Nanobody variants against a YlxP-like protein

The target was a YlxP-like protein from Bacillota: MYVGVQEVTGRVIGSSSLKDKRRVIQSGLTRIKNKFNLSVAEVGHQDDRQWTTLAMAGVGSDKSIVEKELRGALRLLEETDGLMILDTDVTFV

The starting nanobody, numbered sequentially rather than by an antibody scheme, was: AVQLQASGGGFVQPGGSLRLSCAASGFTVSDFSIGWFRQAPGKEREFVSVISAWRGKTYYADSVKGRFTISRDNSKNTVYLQMNSLRAEDTATYYCAALDLDAGSGRSIFNYWGQGTQVTVSS

Computed backbone of the complex, before any changes:
Amino acid sequence: MYVGVQEVTGRVIGSSSLKDKRRVIQSGLTRIKNKFNLSVAEVGHQDDRQWTTLAMAGVGSDKSIVEKELRGALRLLEETDGLMILDTDVTFV
Amino acid sequence: AVQLQASGGGFVQPGGSLRLSCAASGFTVSDFSIGWFRQAPGKEREFVSVISAWRGKTYYADSVKGRFTISRDNSKNTVYLQMNSLRAEDTATYYCAALDLDAGSGRSIFNYWGQGTQVTVSS
Repeated sequence: MYVGVQEVTGRVIGSSSLKDKRRVIQSGLTRIKNKFNLSVAEVGHQDDRQWTTLAMAGVGSDKSIVEKELRGALRLLEETDGLMILDTDVTFV
Repeated sequence: AVQLQASGGGFVQPGGSLRLSCAASGFTVSDFSIGWFRQAPGKEREFVSVISAWRGKTYYADSVKGRFTISRDNSKNTVYLQMNSLRAEDTATYYCAALDLDAGSGRSIFNYWGQGTQVTVSS
């Protein structure tokens, strides 16, 4: 059994308000939830107008399958307009 | 091994232009996010511009937006920073760096750094 955790730190560039940042972030999280079997949340910088820390976790019987899901989620975040990814950290428990 | 070679710095008058190049070897530039960062003496290194992996989305610091343009030439495995309307406050050592979003397990940050290239804007 494999449990994979991915933490992503980024900036929402071009955002003029906290509401604008949150809209971008929630759009990205919703798309991940719709496509992948992952638990996702914003876990840091929630009150910052630009910065965000997102976390996601997946479980499976095959490490490569969990890695594919986490990588697919990361690619969805990269496709989110305005979200610049600066840091990722992937840990298996 | 991932290697980056930054070049194109120099001495320029205010209002002038320079183009910086970041030539990559050991990896394909479109698979990485490539960024330009700068550091003036006595200051912290600051973000200037990034071109993202794959689709090549571009991002700019507010201080350079409208004046600088980042671009990627996949055939030359090189990222460029076109700097126009240069000002004295743009004087710094400029670094290019790469972030591998497909690193798998472990931490991926801008870990791969080229040597800096000096840009000096003075009358």

All structures and binding effects described here, however plausible, were computed rather than measured.

The first variant changed Ser52 to Ala in CDR2 and Phe110 to Tyr in CDR3. The serine had hydrogen-bonded to the target's Glu78, and the phenylalanine had rested on the target's Leu86. The predicted effect was positive, and this variant became the working design. Ala52 only grazed the glutamate, Tyr110 kept an aromatic ring against the leucine, and the binder's Lys57 gained contact with target Glu79. The serine's hydrogen bond was apparently dispensable, although neither mutation could be credited alone.

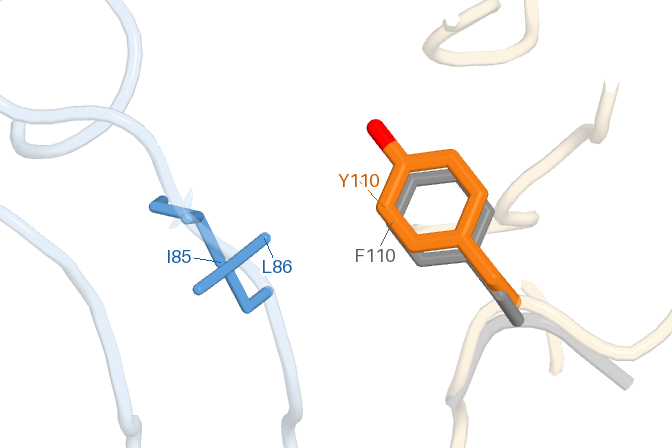
Phe110 to Tyr beside target Ile85 and Leu86, with the old side chain in gray, the new one in orange and target residues in blue. Dashes in these pictures mark polar contacts in a single prediction; the text goes by what most predictions agree on, which may be fewer bonds.

Leu99 to Asp and Asp102 to Gly were made together in CDR3. The leucine had packed against target Leu86, and the aspartate had formed salt bridges with target Arg71 and Arg75. The predicted effect was strongly negative, and the pair was discarded. The nanobody could no longer be placed reliably on the target. Putting a charge beside a hydrophobic side chain and removing one from a basic patch could each have been costly.

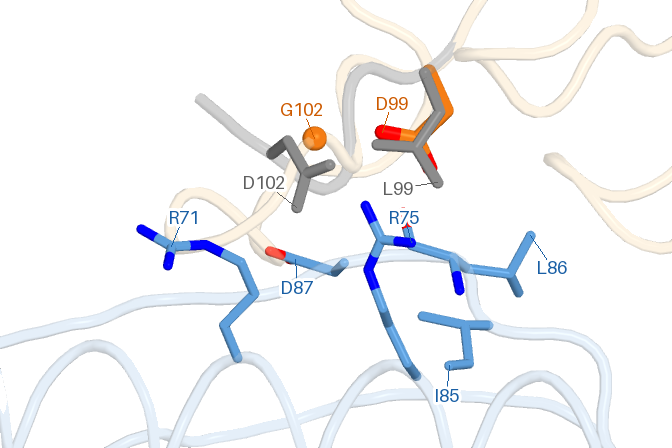
Leu99 to Asp and Asp102 to Gly, laid onto the earlier pose, with target Arg71, Arg75, Ile85, Leu86 and Asp87.

In CDR2, Lys57 to Asn replaced a residue that lay against target Glu79 and formed a salt bridge with target Asp81. The predicted effect was strongly positive, and the mutation was kept. Asn57 hydrogen-bonded to the same aspartate. Nearby, the backbone of binder Ala53 gained a hydrogen bond to target Glu78, and binder Arg55 bonded to the backbone of target Glu79. The shorter amide probably let the loop settle more closely, which seemed to matter more than matching the charge of this acidic surface.

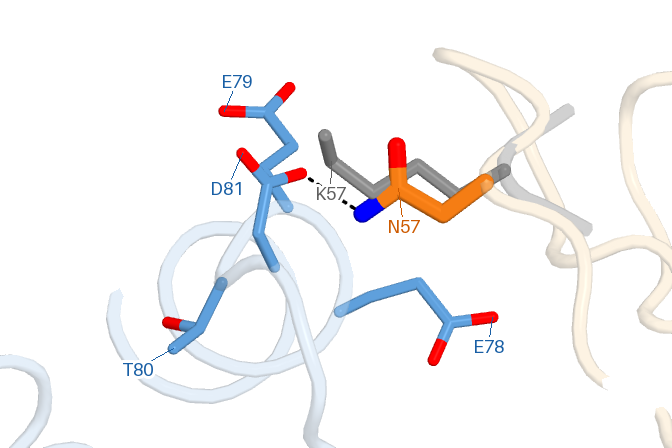
Lys57 to Asn, with target Glu78, Glu79, Thr80 and Asp81.

Ser108 to Arg altered a CDR3 residue whose backbone was hydrogen-bonded to the backbone of target Thr88. This mutation had a positive predicted effect and joined the working design. Arg108 retained the main-chain bond and made no new steady contact, so the contacts did not explain the gain.

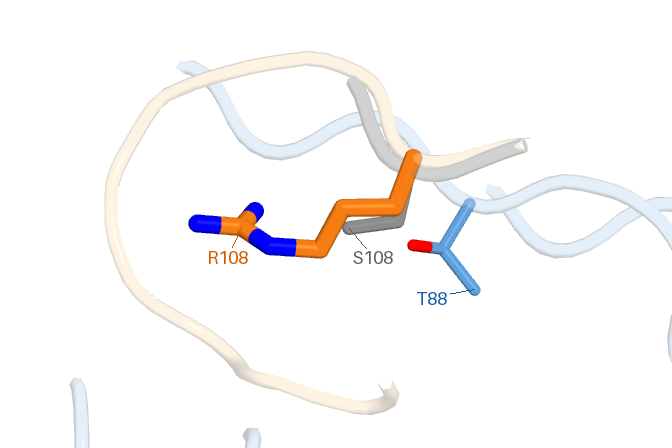
Ser108 to Arg, with target Thr88.

Asn57 to Lys then restored the earlier side chain where the asparagine had been hydrogen-bonding to target Asp81 and the backbone of target Glu79. The predicted effect was strongly negative, so asparagine stayed. The lysine formed a salt bridge with the aspartate and bonded to the backbones of target Glu78 and Thr80. However, binder Ala53 lost both its packing and its hydrogen bond with target Glu78, and binder Tyr59 lost its bond to the backbone of target Thr80. Lysine appeared to make good contacts at its neighbors' expense.

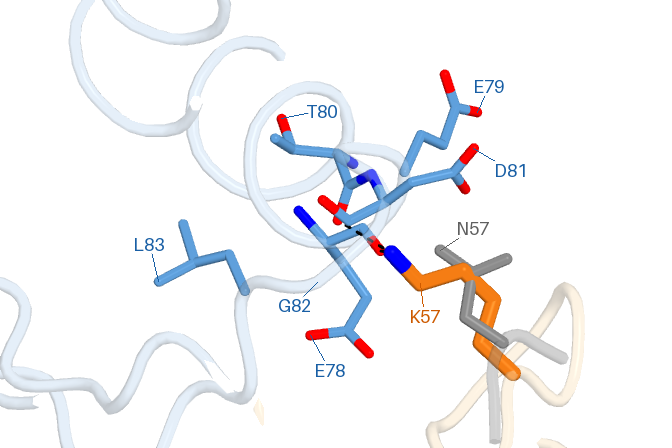
Asn57 to Lys, with the target segment from Glu78 to Leu83.

With Arg108 to Asn, the residue replaced had touched the target through a main-chain hydrogen bond to Thr88. The predicted effect was negative, and the working design was unchanged. Asn108 preserved that bond and added another to the same threonine. The contacts gave no reason for the decline, but they showed that an extra hydrogen bond need not improve predicted binding.

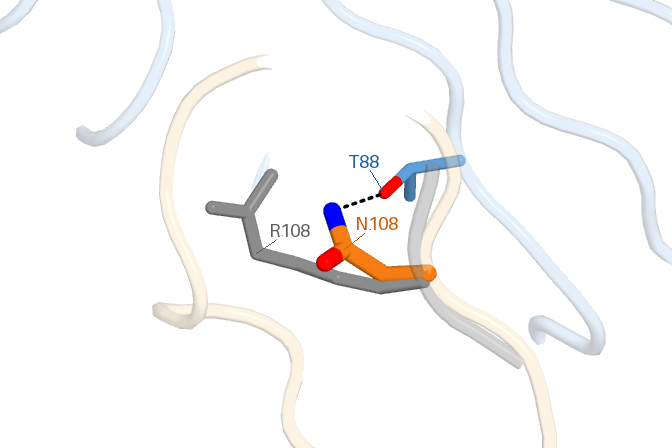
Arg108 to Asn, with target Thr88.

At the adjacent position, Arg107 to Ile exchanged a side chain that formed a salt bridge with target Asp87 and lay against target Asp89. Its predicted effect was strongly negative, and it was not adopted. No dependable binding pose emerged. A branched hydrocarbon can offer neither charge nor side-chain hydrogen bonds, and it was probably a poor partner for this acidic stretch of strand.

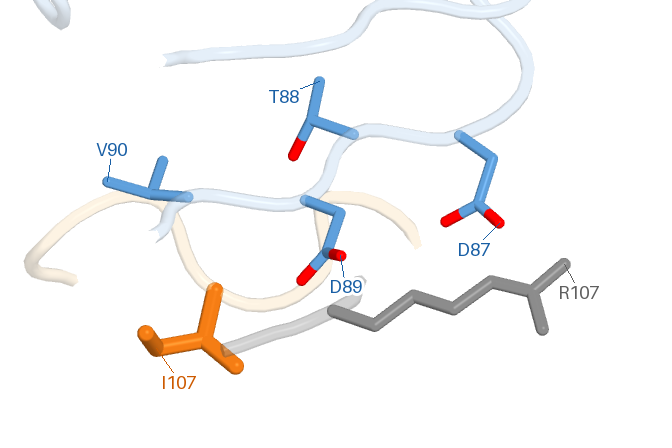
Arg107 to Ile, with target Asp87, Thr88, Asp89 and Val90.

Another variant combined Asp102 to Phe with Arg108 to Gly. In the working design, the aspartate formed a salt bridge with target Arg71, and the binder's arginine still paired with the backbone of target Thr88. The predicted effect was positive, and both mutations were carried forward. Phe102 packed against Arg71 and Leu74 on the target's helix, while the backbone of Gly108 bonded to target Asp87.

Contacts changed across CDR3. Binder Leu99 now touched target Asp87, and binder Leu101 traded target Leu74 for Ile85 and gained a backbone hydrogen bond to target Thr88. Binder Gly106 lost its bond to target Val90, and binder Arg107 lost its salt bridge. The ring may have supplied a hydrophobic anchor while glycine allowed a different turn, but their contributions were not separated.

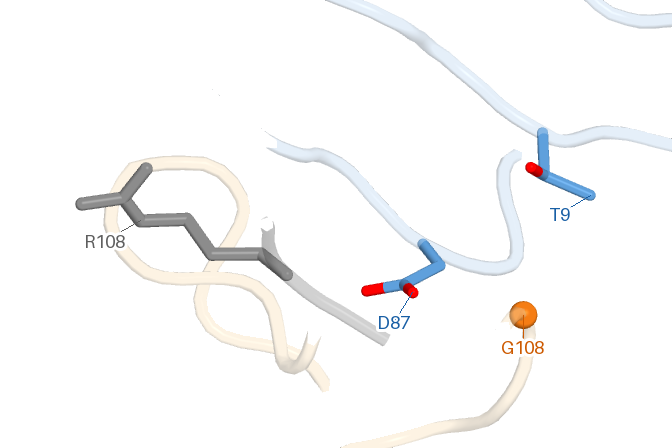
Arg108 to Gly, with the old binder laid onto the new pose, beside target Thr9 and Asp87.

Tyr59 to Gln in CDR2 was paired with Asp100 to Lys in CDR3. The tyrosine had packed against the target's Ile13, Gly82, Leu83 and Met84 and hydrogen-bonded to its backbone at Thr80 and Leu83, whereas the aspartate had only brushed target Thr88. The pair had a strongly negative predicted effect and was dropped. The modelled complex was too uncertain to interpret. Loss of the broad aromatic contact seemed the likelier cause, although the charge reversal could also have disturbed CDR3.

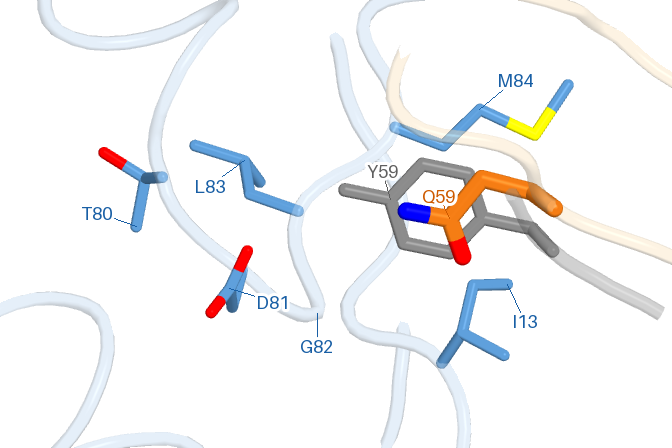
Tyr59 to Gln, with target Ile13 and Thr80 through Met84.

Phe102 to Val and Gly108 to Ala changed the ring resting on target Arg71 and Leu74 and the glycine whose backbone bonded to target Asp87. The predicted effect was strongly negative, and neither was kept. The variant had no well-defined position on the target. Valine may have been too short to reach the helix, or alanine may have resisted a backbone conformation open to glycine.

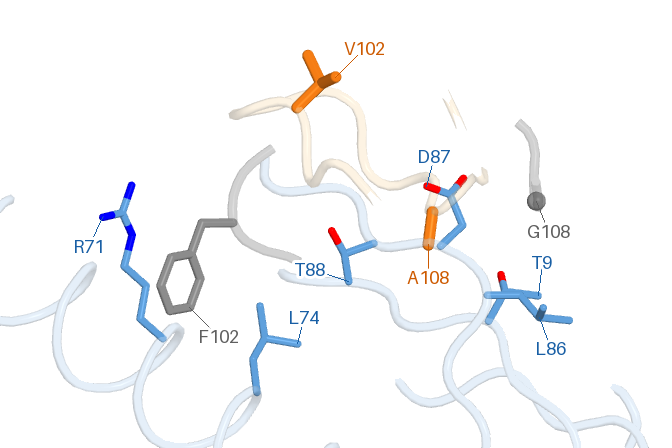
Gly108 to Ala and Phe102 to Val, laid onto the earlier pose, with target Thr9, Arg71, Leu74 and Leu86 through Thr88.

Ala53 to Ile enlarged a CDR2 residue that sat against target Glu78 and hydrogen-bonded to it through the binder's backbone. Here the predicted effect was strongly negative, and alanine remained. No trustworthy pose was obtained. A backbone hydrogen bond requires close approach, and the bulky, beta-branched isoleucine plausibly prevented that or distorted the loop.

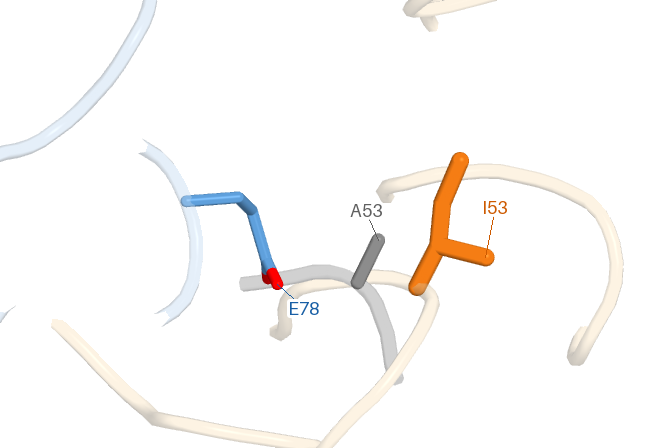
Ala53 to Ile, with target Glu78.

Arg55 to Tyr was tested with Ile109 to Asn. The arginine had lain along target Glu79, bonded to its backbone and formed a salt bridge with target Asp81, while the isoleucine had made only glancing contact with target Leu86 and Asp87. The predicted effect was strongly negative, leaving the working design as it was. Tyr55 scarcely reached the glutamate, and Asn109 remained peripheral. Binder Ala52 and Ala53 also lost their packing against target Glu78. These changes pointed to a loosened CDR2, without excluding a cost at position 109.

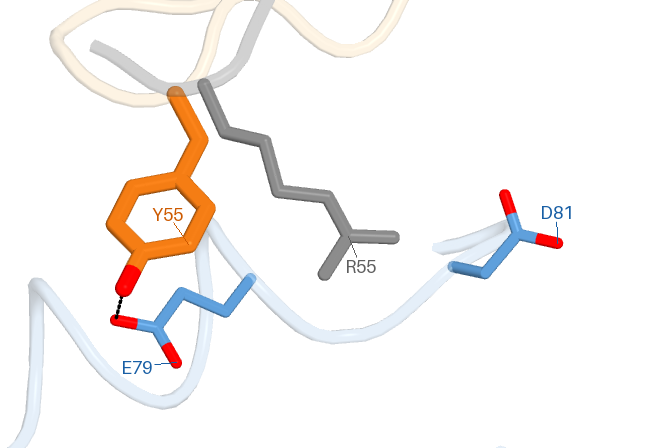
Arg55 to Tyr, with target Glu79 and Asp81.

Tyr59 to Trp and Leu99 to Trp came next. The tyrosine had covered the target patch around Ile13 and Met84 and bonded to the nearby backbone, and the leucine had packed along target Ile85, Leu86 and Asp87. Together they produced a strongly negative predicted effect and were rejected. The binding arrangement was left unresolved. Either indole might have been too large for its site, and tryptophan also lacks the tyrosine's hydroxyl group.

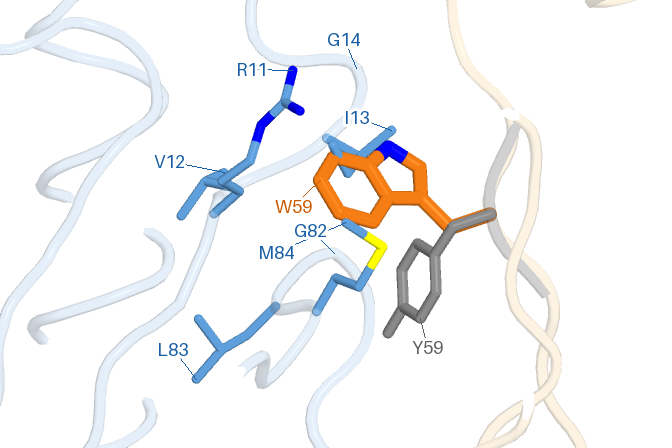
Tyr59 to Trp, laid onto the earlier pose, with target Arg11 through Gly14 and Gly82 through Met84.

Trp54 to Gln in CDR2 accompanied Ser105 to His in CDR3. The tryptophan had rested on target Arg75 and Glu78, and the serine had hydrogen-bonded to target Asp87 through both backbone and side chain. The predicted effect was strongly negative, so both original residues stayed. New contacts could not be assigned with confidence. Glutamine may have covered the helix less well than the flat indole, or histidine may not have fitted around the aspartate.

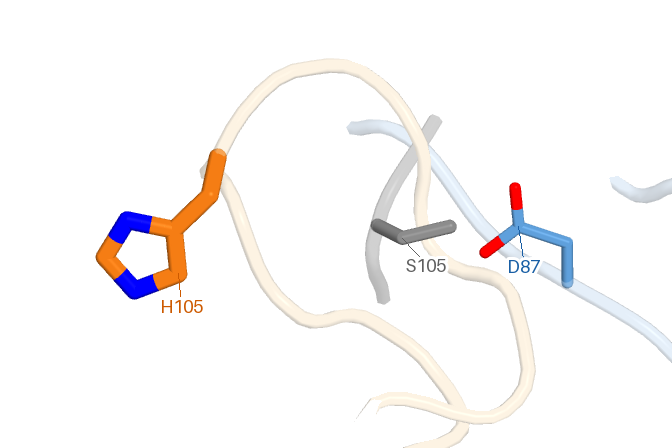
Ser105 to His, laid onto the earlier pose, with target Asp87.

In CDR1, Ser33 to Asn replaced a hydrogen-bond partner of target Glu78. The predicted effect was negative, and serine was retained. Asn33 bonded instead to the backbone of target Ile85, and the nanobody shifted on the target. Binder Phe47 and Val50 lost contact with target Met84, while binder Ala52 moved from the glutamate to that methionine. The longer side chain seemed to favor a different alignment at the cost of hydrophobic packing.

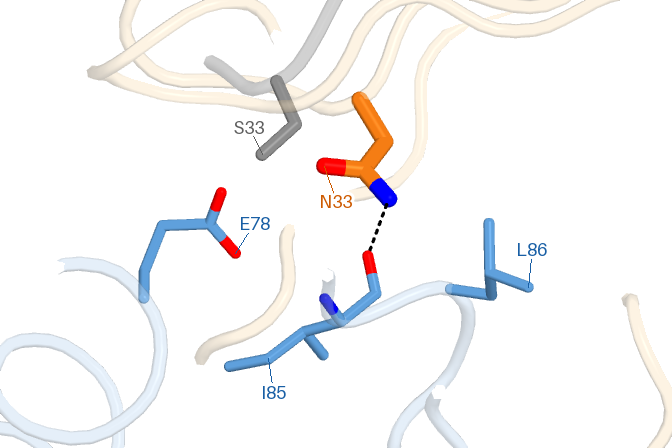
Ser33 to Asn, with target Glu78, Ile85 and Leu86.

Phe32 to Tyr was combined with Arg55 to Ser. The CDR1 phenylalanine had no persistent contact with the target, whereas the arginine engaged target Glu79 and Asp81. This variant had a negative predicted effect and was set aside. Ser55 hydrogen-bonded to target Glu78 and still touched target Glu79, but the salt bridge was gone. Binder Ser33 lost its bond to target Glu78, and binder Asn57 its bond to the backbone of target Glu79. Serine's new bonds perhaps compensated only partly, though an indirect effect of Tyr32 remained possible.

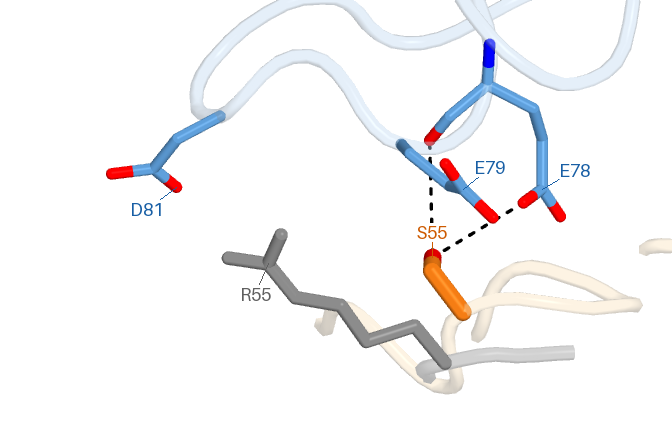
Arg55 to Ser, with target Glu78, Glu79 and Asp81.

The best design overall therefore carried Ser52 to Ala, Lys57 to Asn, Asp102 to Phe, Ser108 to Gly and Phe110 to Tyr. Relative to the start, their combined predicted effect was strongly positive, and the interface was modelled with confidence.

Its sequence was: AVQLQASGGGFVQPGGSLRLSCAASGFTVSDFSIGWFRQAPGKEREFVSVIAAWRGNTYYADSVKGRFTISRDNSKNTVYLQMNSLRAEDTATYYCAALDLFAGSGRGIYNYWGQGTQVTVSS

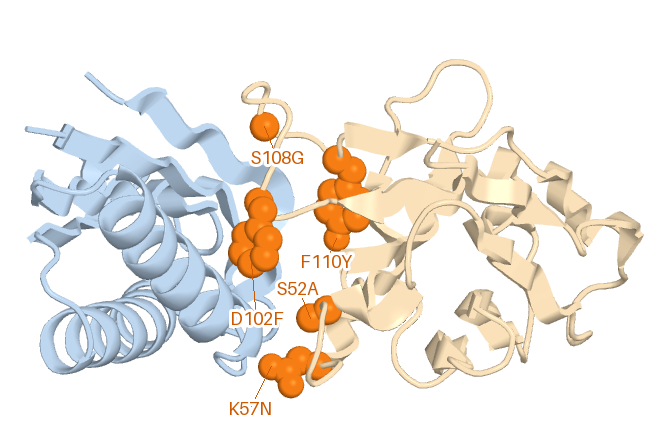
The whole final complex, with the target in pale blue, the binder in pale orange and side chains that differ from the start as orange spheres.

Against the target's acidic segment from Glu78 to Asp81, the predictions favored close fit and well-placed hydrogen bonds. The binder supplied these through small residues at 33, 52 and 53, arginine at 55 and, most clearly, asparagine rather than lysine at 57. The favored design laid the aromatic rings of Trp54 and Phe102 on the target's helix and covered the patch around target Ile13 and Met84 with Tyr59, Val50 and framework Phe47. Its Leu99, Leu101 and Tyr110 packed along target Ile85 and Leu86, while its glycine-rich stretch from 104 to 108 met target Asp87 and Thr88 mainly through backbone hydrogen bonds.

The predictions disfavored the larger side chains tried at binder positions 33 and 53 and, in the earlier CDR3 arrangement, isoleucine in place of Arg107 or asparagine in place of Arg108. They also argued against replacing the binder's Trp54, Arg55, Tyr59, Leu99, Phe102, Ser105 or Gly108, although that evidence came only from paired mutations. Overall, they favored side chains that preserved the fit of a whole loop over those that merely added a bond of their own.